Interviewer: The target is a DUF2007 domain-containing protein from Candidatus Lloydbacteria.

Target sequence: MASRIKFFRHRDQMEETQRYLNMHGIKCFTRERSPSTVSTNEELFGFDLFILRDEDVDTAKEMLEYEFGGDWGERVA

Starting nanobody, numbered sequentially: QVQLQESGGGLVQPGGSLRLSCAASGSTLSSFILGWYRQPPGKQREWVATILRSGKRIYADSVKGRFAISRDNAKNTVYLQMNDLKPEDTAVYYCNASVRRVDSWGQGTQVTVSS

Structure prediction before any mutation:
Amino acid sequence: MASRIKFFRHRDQMEETQRYLNMHGIKCFTRERSPSTVSTNEELFGFDLFILRDEDVDTAKEMLEYEFGGDWGERVA
Amino acid sequence: QVQLQESGGGLVQPGGSLRLSCAASGSTLSSFILGWYRQPPGKQREWVATILRSGKRIYADSVKGRFAISRDNAKNTVYLQMNDLKPEDTAVYYCNASVRRVDSWGQGTQVTVSS
Repeated sequence: MASRIKFFRHRDQMEETQRYLNMHGIKCFTRERSPSTVSTNEELFGFDLFILRDEDVDTAKEMLEYEFGGDWGERVA
Repeated sequence: QVQLQESGGGLVQPGGSLRLSCAASGSTLSSFILGWYRQPPGKQREWVATILRSGKRIYADSVKGRFAISRDNAKNTVYLQMNDLKPEDTAVYYCNASVRRVDSWGQGTQVTVSS
């Protein structure tokens, strides 16, 4: 089961985050929000970051906060 | 800038054990995320284990239950205890220390598992 934990508006920020987590043992993937998946001009294009295993979610959040800072990307509920 | 030096590699028979050490100098390890990686012959380097500042430890599926990562902040050293070794564990093992996305790597230590 995969959990969405961050949203990025910028590809470079998303790619750096995904690469870092995978390199350090946290399996994750991203999903792009594109014109085919959004329905209004007000919806943000960008990238959702998913953590593949639920048991890794808290570890991933700890790594992102420490390595990138608490305001890196947008938090999702 | 932290410098890392691995030791403890060698030749061991299947089912045997080794303990790898990674001594740090130039900085203390207490603020780092620490990990072990390995590069099997003719293959790309792969992740083995990580220990966070909090003490949380995570492992690759292939080594879970056989390997244990630990740190000793007083000795500025990270360890990898390897038990029940198999031929597929043969690789050069590297330690890694990461802080704020700056990685430092050791030179590697050879582990060979063969009869």

Designer: All structures and outcomes here are computed predictions about the interface, not measurements.

Interviewer: The first round is D103N, in the binder's CDR3. What happens?

Designer: The starting design has no reliable pose, so D103's contacts are unknown. The modelled interaction stays about the same. Removing the charge doesn't settle the pose, and the swap is dropped.

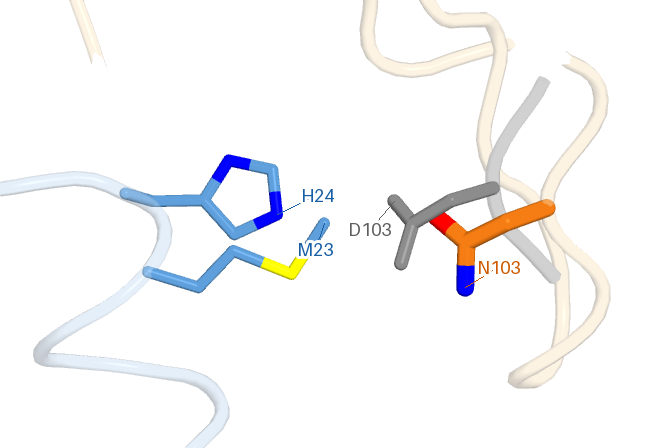
D103N near target M23 and H24, with the old side chain gray, the new one orange and target residues blue. Dashes in these pictures mark polar contacts in a single prediction; the text counts only contacts that most of the models share.

Interviewer: What about S98Y with R101N, both in CDR3?

Designer: Neither old residue has known partners yet. The modelled interaction gets weaker, and the pose is too uncertain to say why.

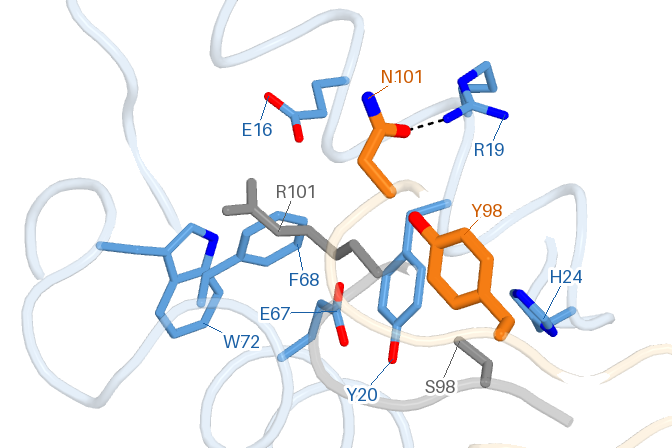
S98Y and R101N, with target E16, Y20, H24, E67 and F68.

Interviewer: And K56M in CDR2 with R100Q in CDR3?

Designer: Their original contacts are also unknown. This pair weakens the modelled interaction. Two positive charges go, but neither loss can be singled out.

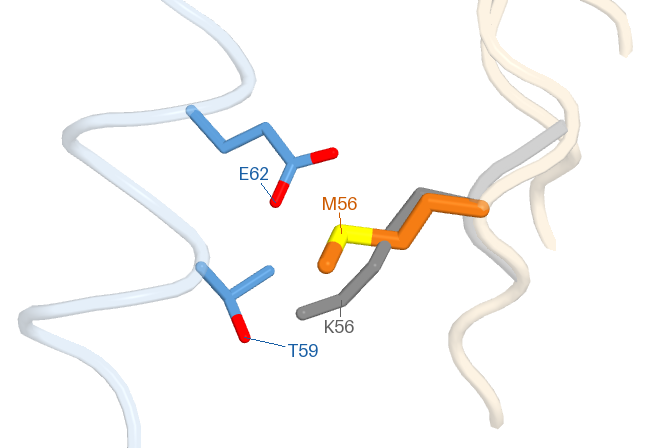
K56M near target T59 and E62, with the old binder laid onto the new pose.

Interviewer: Next come V99F and D103E, in CDR3.

Designer: Again I can't place the old residues. The modelled interaction is essentially unchanged, and the larger side chains leave the pose unresolved.

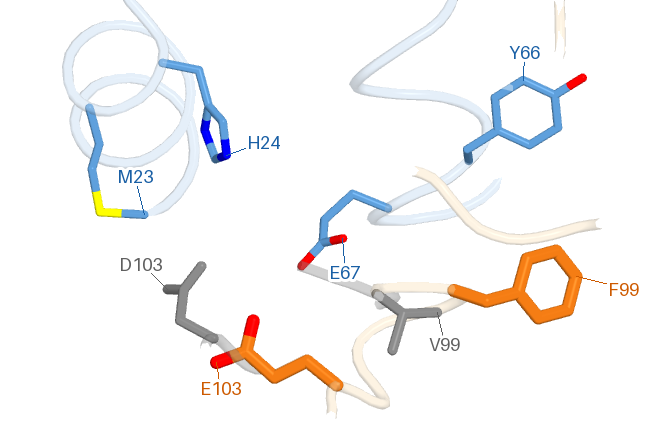
V99F and D103E, with target M23, H24, Y66 and E67.

Interviewer: How does L52W fare in CDR2?

Designer: The leucine has no dependable contacts to judge from. With tryptophan the modelled interaction gets weaker, for no visible reason. The start remains the running best.

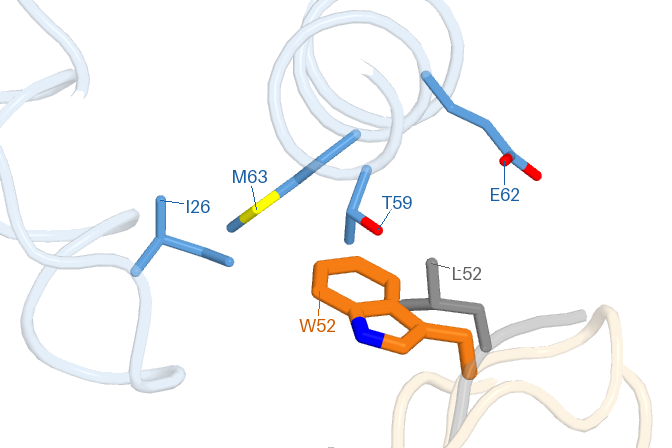
L52W beside target I26, T59, E62 and M63.

Interviewer: And I58R, also in CDR2?

Designer: The isoleucine's partners are uncertain. The modelled interaction gets stronger, making this the running best. A credible pose appears, with the arginine hydrogen-bonding to the backbone of target H24 and G25, forming a salt bridge with D56 and resting against T59. Those polar contacts probably help anchor this version of the binder.

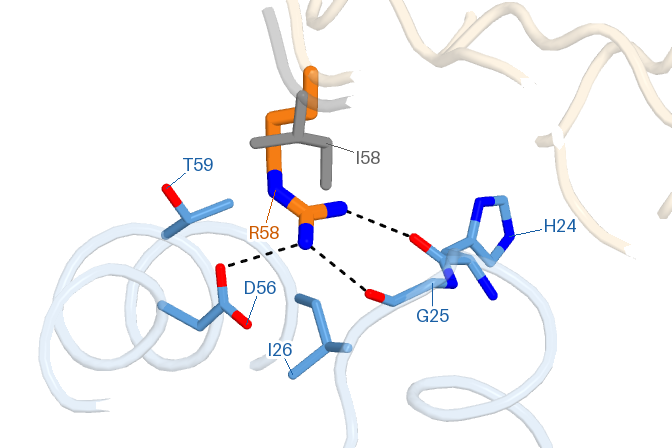
I58R among target H24, G25, I26, D56 and T59.

Interviewer: Building on that, what does the binder's R53I do?

Designer: This CDR2 arginine lies against target Y66. The modelled interaction holds level, so the swap isn't kept. Isoleucine also meets Y66, as binder I33 now does, suggesting that this contact needs no charge.

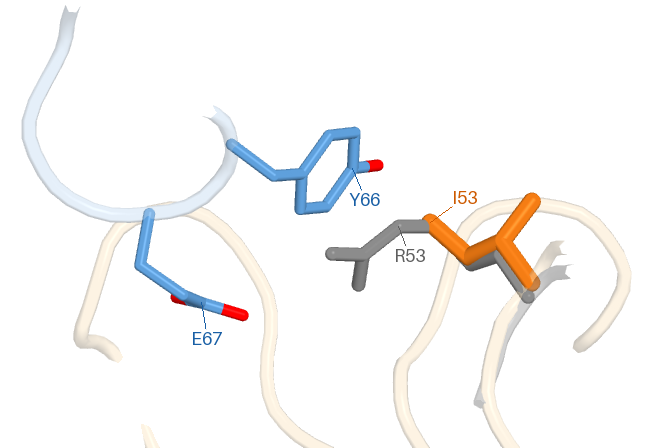
R53I beside target Y66 and E67.

Interviewer: What about S31L in CDR1?

Designer: The serine's backbone hydrogen-bonds to target Y66. There is no real change in the modelled interaction, and serine stays. Leucine makes the same bond, presumably because it doesn't depend on the side chain.

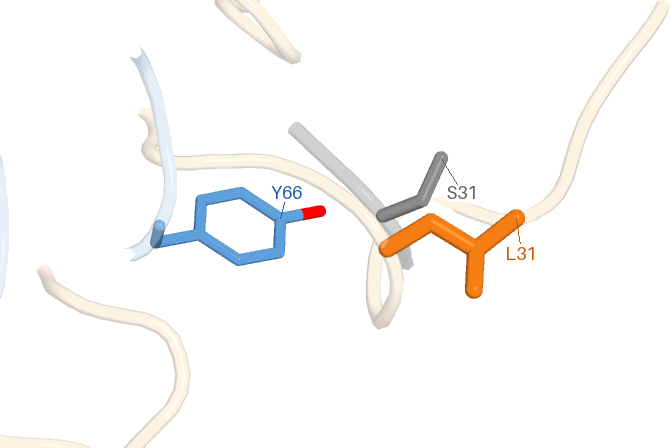
S31L next to target Y66.

Interviewer: The next round pairs S98R with R101Y.

Designer: S98 only grazes target Y20, H24 and E67. R101 sits against target E16, E67 and F68, with a salt bridge to E16 and backbone-mediated hydrogen bonds to E67. The modelled interaction gets weaker, and the pose becomes unreliable. Losing R101's network could explain that, but so could crowding at 98.

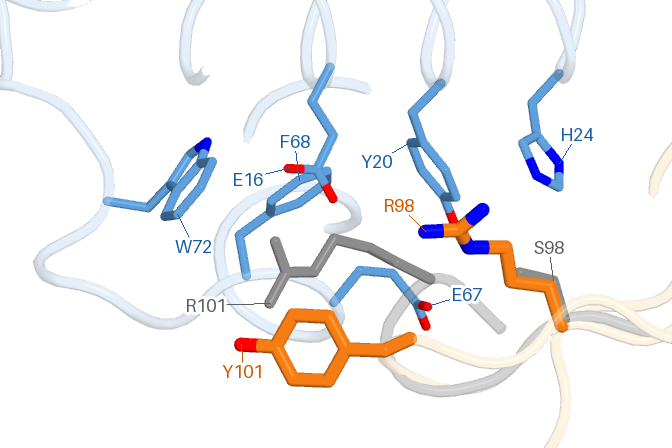
S98R and R101Y laid onto the earlier design's pose, with target E16, Y20, H24, E67 and F68.

Interviewer: And L52P with D103T?

Designer: L52 leans on target M63, while D103 just brushes target M23 and H24. Together the swaps weaken the modelled interaction, leaving no trustworthy pose. Proline may distort CDR2, though its effect isn't isolated.

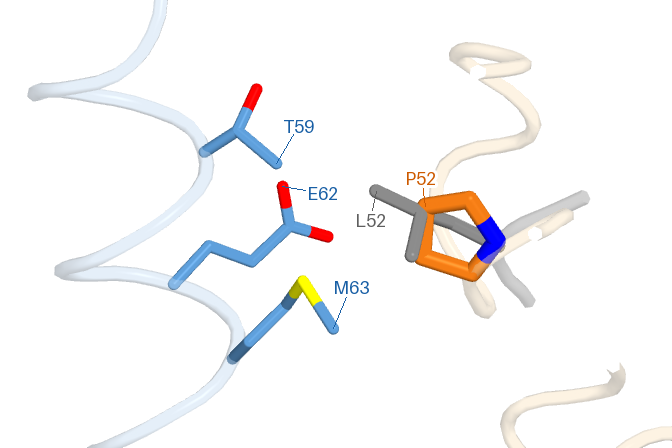
L52P near target T59, E62 and M63.

Interviewer: What does R101D do alone?

Designer: It replaces the arginine that engages target E16, E67 and F68. The modelled interaction gets much weaker, and the binder has no clear placement. An aspartate facing two glutamates probably turns attraction into repulsion, and it is too short to pack as arginine does.

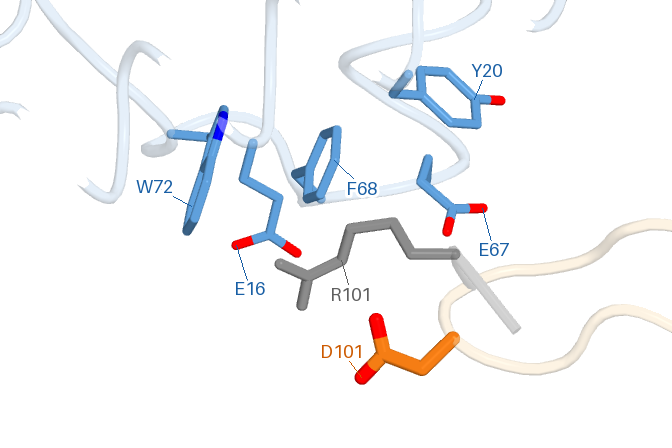
R101D with target E16, Y20, E67, F68 and W72.

Interviewer: And S98H alone?

Designer: The serine barely reaches target Y20, H24 and E67. Histidine makes the modelled interaction stronger and joins R58 in the running best. It packs against all three and hydrogen-bonds to E67, so its polar ring seems to fill space that serine leaves empty.

Nearby, binder I33 trades target M63 and E67 for H24, binder R58 gains target I26, and binder Y37 loses its hydrogen bond to target H24.

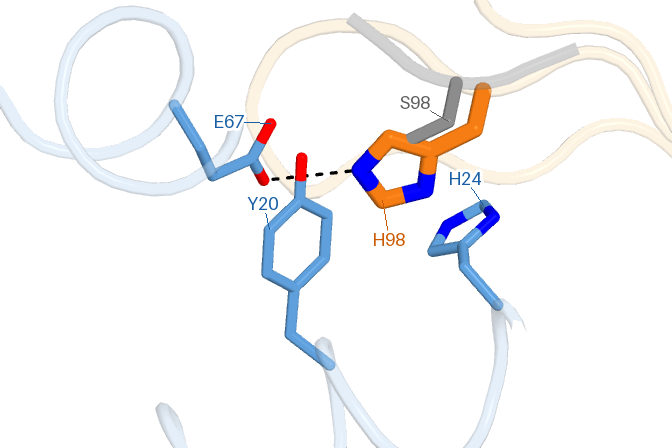
S98H among target Y20, H24 and E67.

Interviewer: How does L52W do on this background?

Designer: Here the leucine contacts target M63. The modelled interaction becomes far weaker, with no dependable pose. Tryptophan has now lost on two backgrounds, which suggests it is too bulky for the spot.

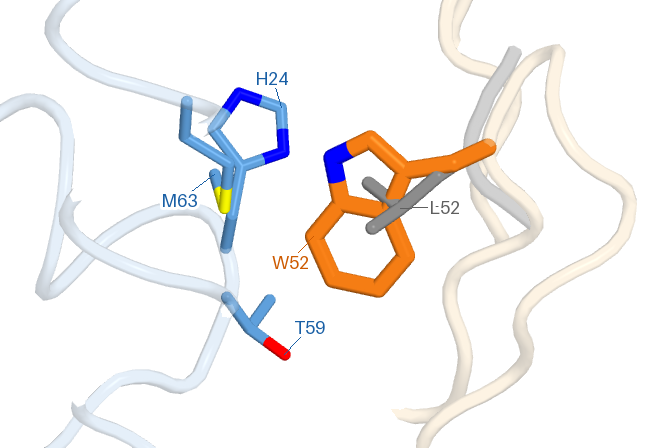
L52W laid onto the earlier design's pose, with target H24, T59 and M63.

Interviewer: What about F32Y in CDR1?

Designer: The phenylalanine has no consistent contact with the target. The modelled interaction is about the same, and the swap is left out. Tyrosine finds no steady partner either, so its hydroxyl probably has nothing to add.

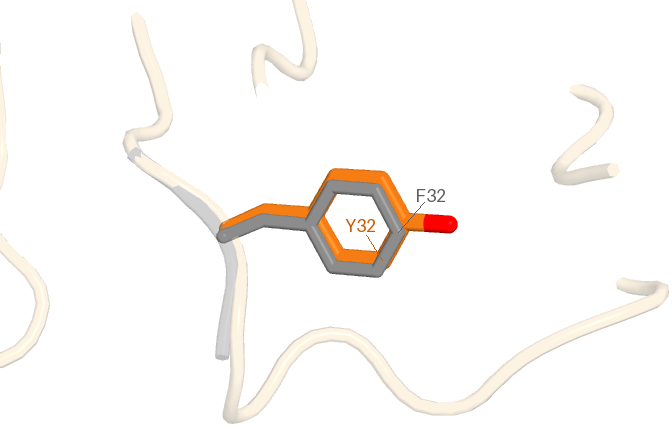
F32Y, with no target residue close enough to draw.

Interviewer: Now I33L in CDR1, together with R58I.

Designer: I33 touches target Y20 and H24. R58 bonds to the backbone of target H24 and G25, touches I26 and pairs with D56. The modelled interaction gets stronger, and both swaps enter the running best.

L33 keeps the same partners, while the restored I58 lies against target G25, I26 and T59. Binder Y37 regains its hydrogen bond to target H24, binder T50 bonds to that residue's backbone, and binder L52 reaches target T59. Binder R100 loses a backbone hydrogen bond to target E67.

Perhaps, with H98 and L33 in place, nonpolar packing at 58 can replace the arginine's polar anchoring. Neither swap can take the credit alone.

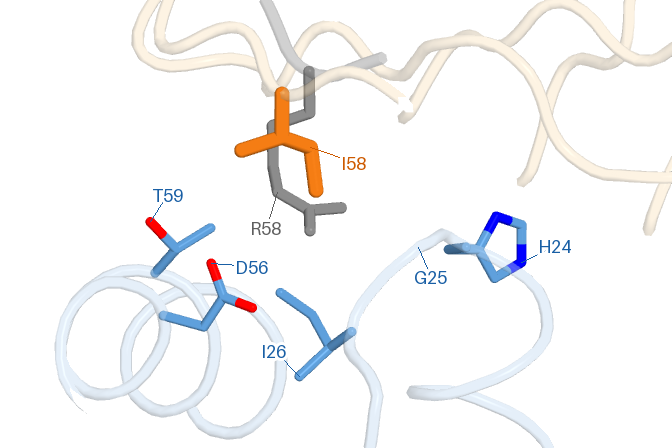
R58I with target H24, G25, I26, D56 and T59.

Interviewer: And F32Y on this design?

Designer: F32 still lacks a steady target contact. The modelled interaction hardly moves, so phenylalanine stays. Tyrosine again makes no lasting contact, probably because this side chain lies outside the interface.

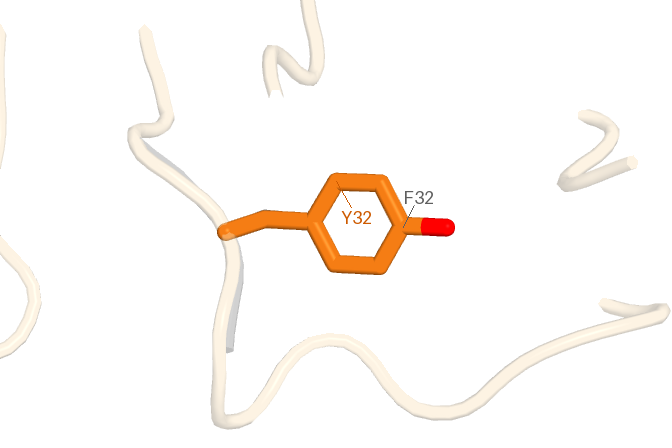
F32Y, with no target residue within drawing range.

Interviewer: Which design comes out best overall?

Designer: The one carrying I33L and S98H, with position 58 back at isoleucine. Its modelled interaction is far stronger than the start's, though the predicted interface is only moderately certain.

Final sequence: QVQLQESGGGLVQPGGSLRLSCAASGSTLSSFLLGWYRQPPGKQREWVATILRSGKRIYADSVKGRFAISRDNAKNTVYLQMNDLKPEDTAVYYCNAHVRRVDSWGQGTQVTVSS

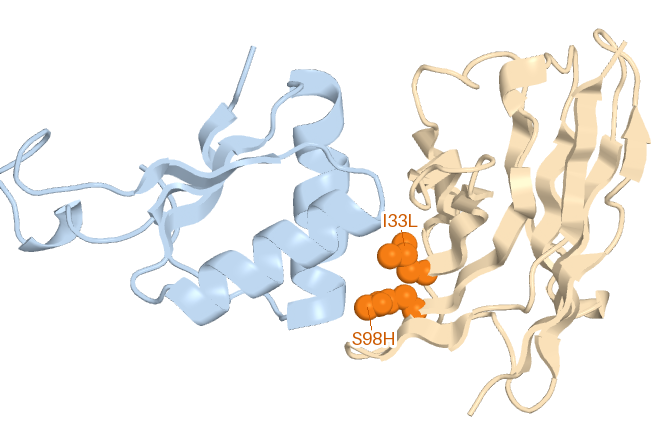
The final complex, with the target pale blue, the binder pale orange and the side chains that differ from the start as orange spheres.

Interviewer: So what does this target want from a binder?

Designer: The predictions favor close packing and hydrogen bonds around target Y20, M23 and H24. Binder H98 and L33 cover Y20 and H24, with H98 also bonding to target H24 and E67. Binder Y37, W47, T50, D103 and W105 surround the target's M23 to G25 stretch.

They also favor a long, positive side chain at binder 101, facing target E16 and E67, and a medium-sized hydrophobic one at 52, against target T59, E62 and M63. Position 58 depends on its neighbors: arginine helps the starting design, while isoleucine serves alongside L33 and H98.

Binder S54 and K56 engage target E62, and binder D61 pairs with target K27 and R53, though no round isolates those contacts.

The predictions argue against an acid at 101 or tryptophan at 52. Tyrosine or arginine at 98 and proline at 52 are suspect, but appear only in paired swaps. The swaps tried at binder 31, 32 and 53 make little difference.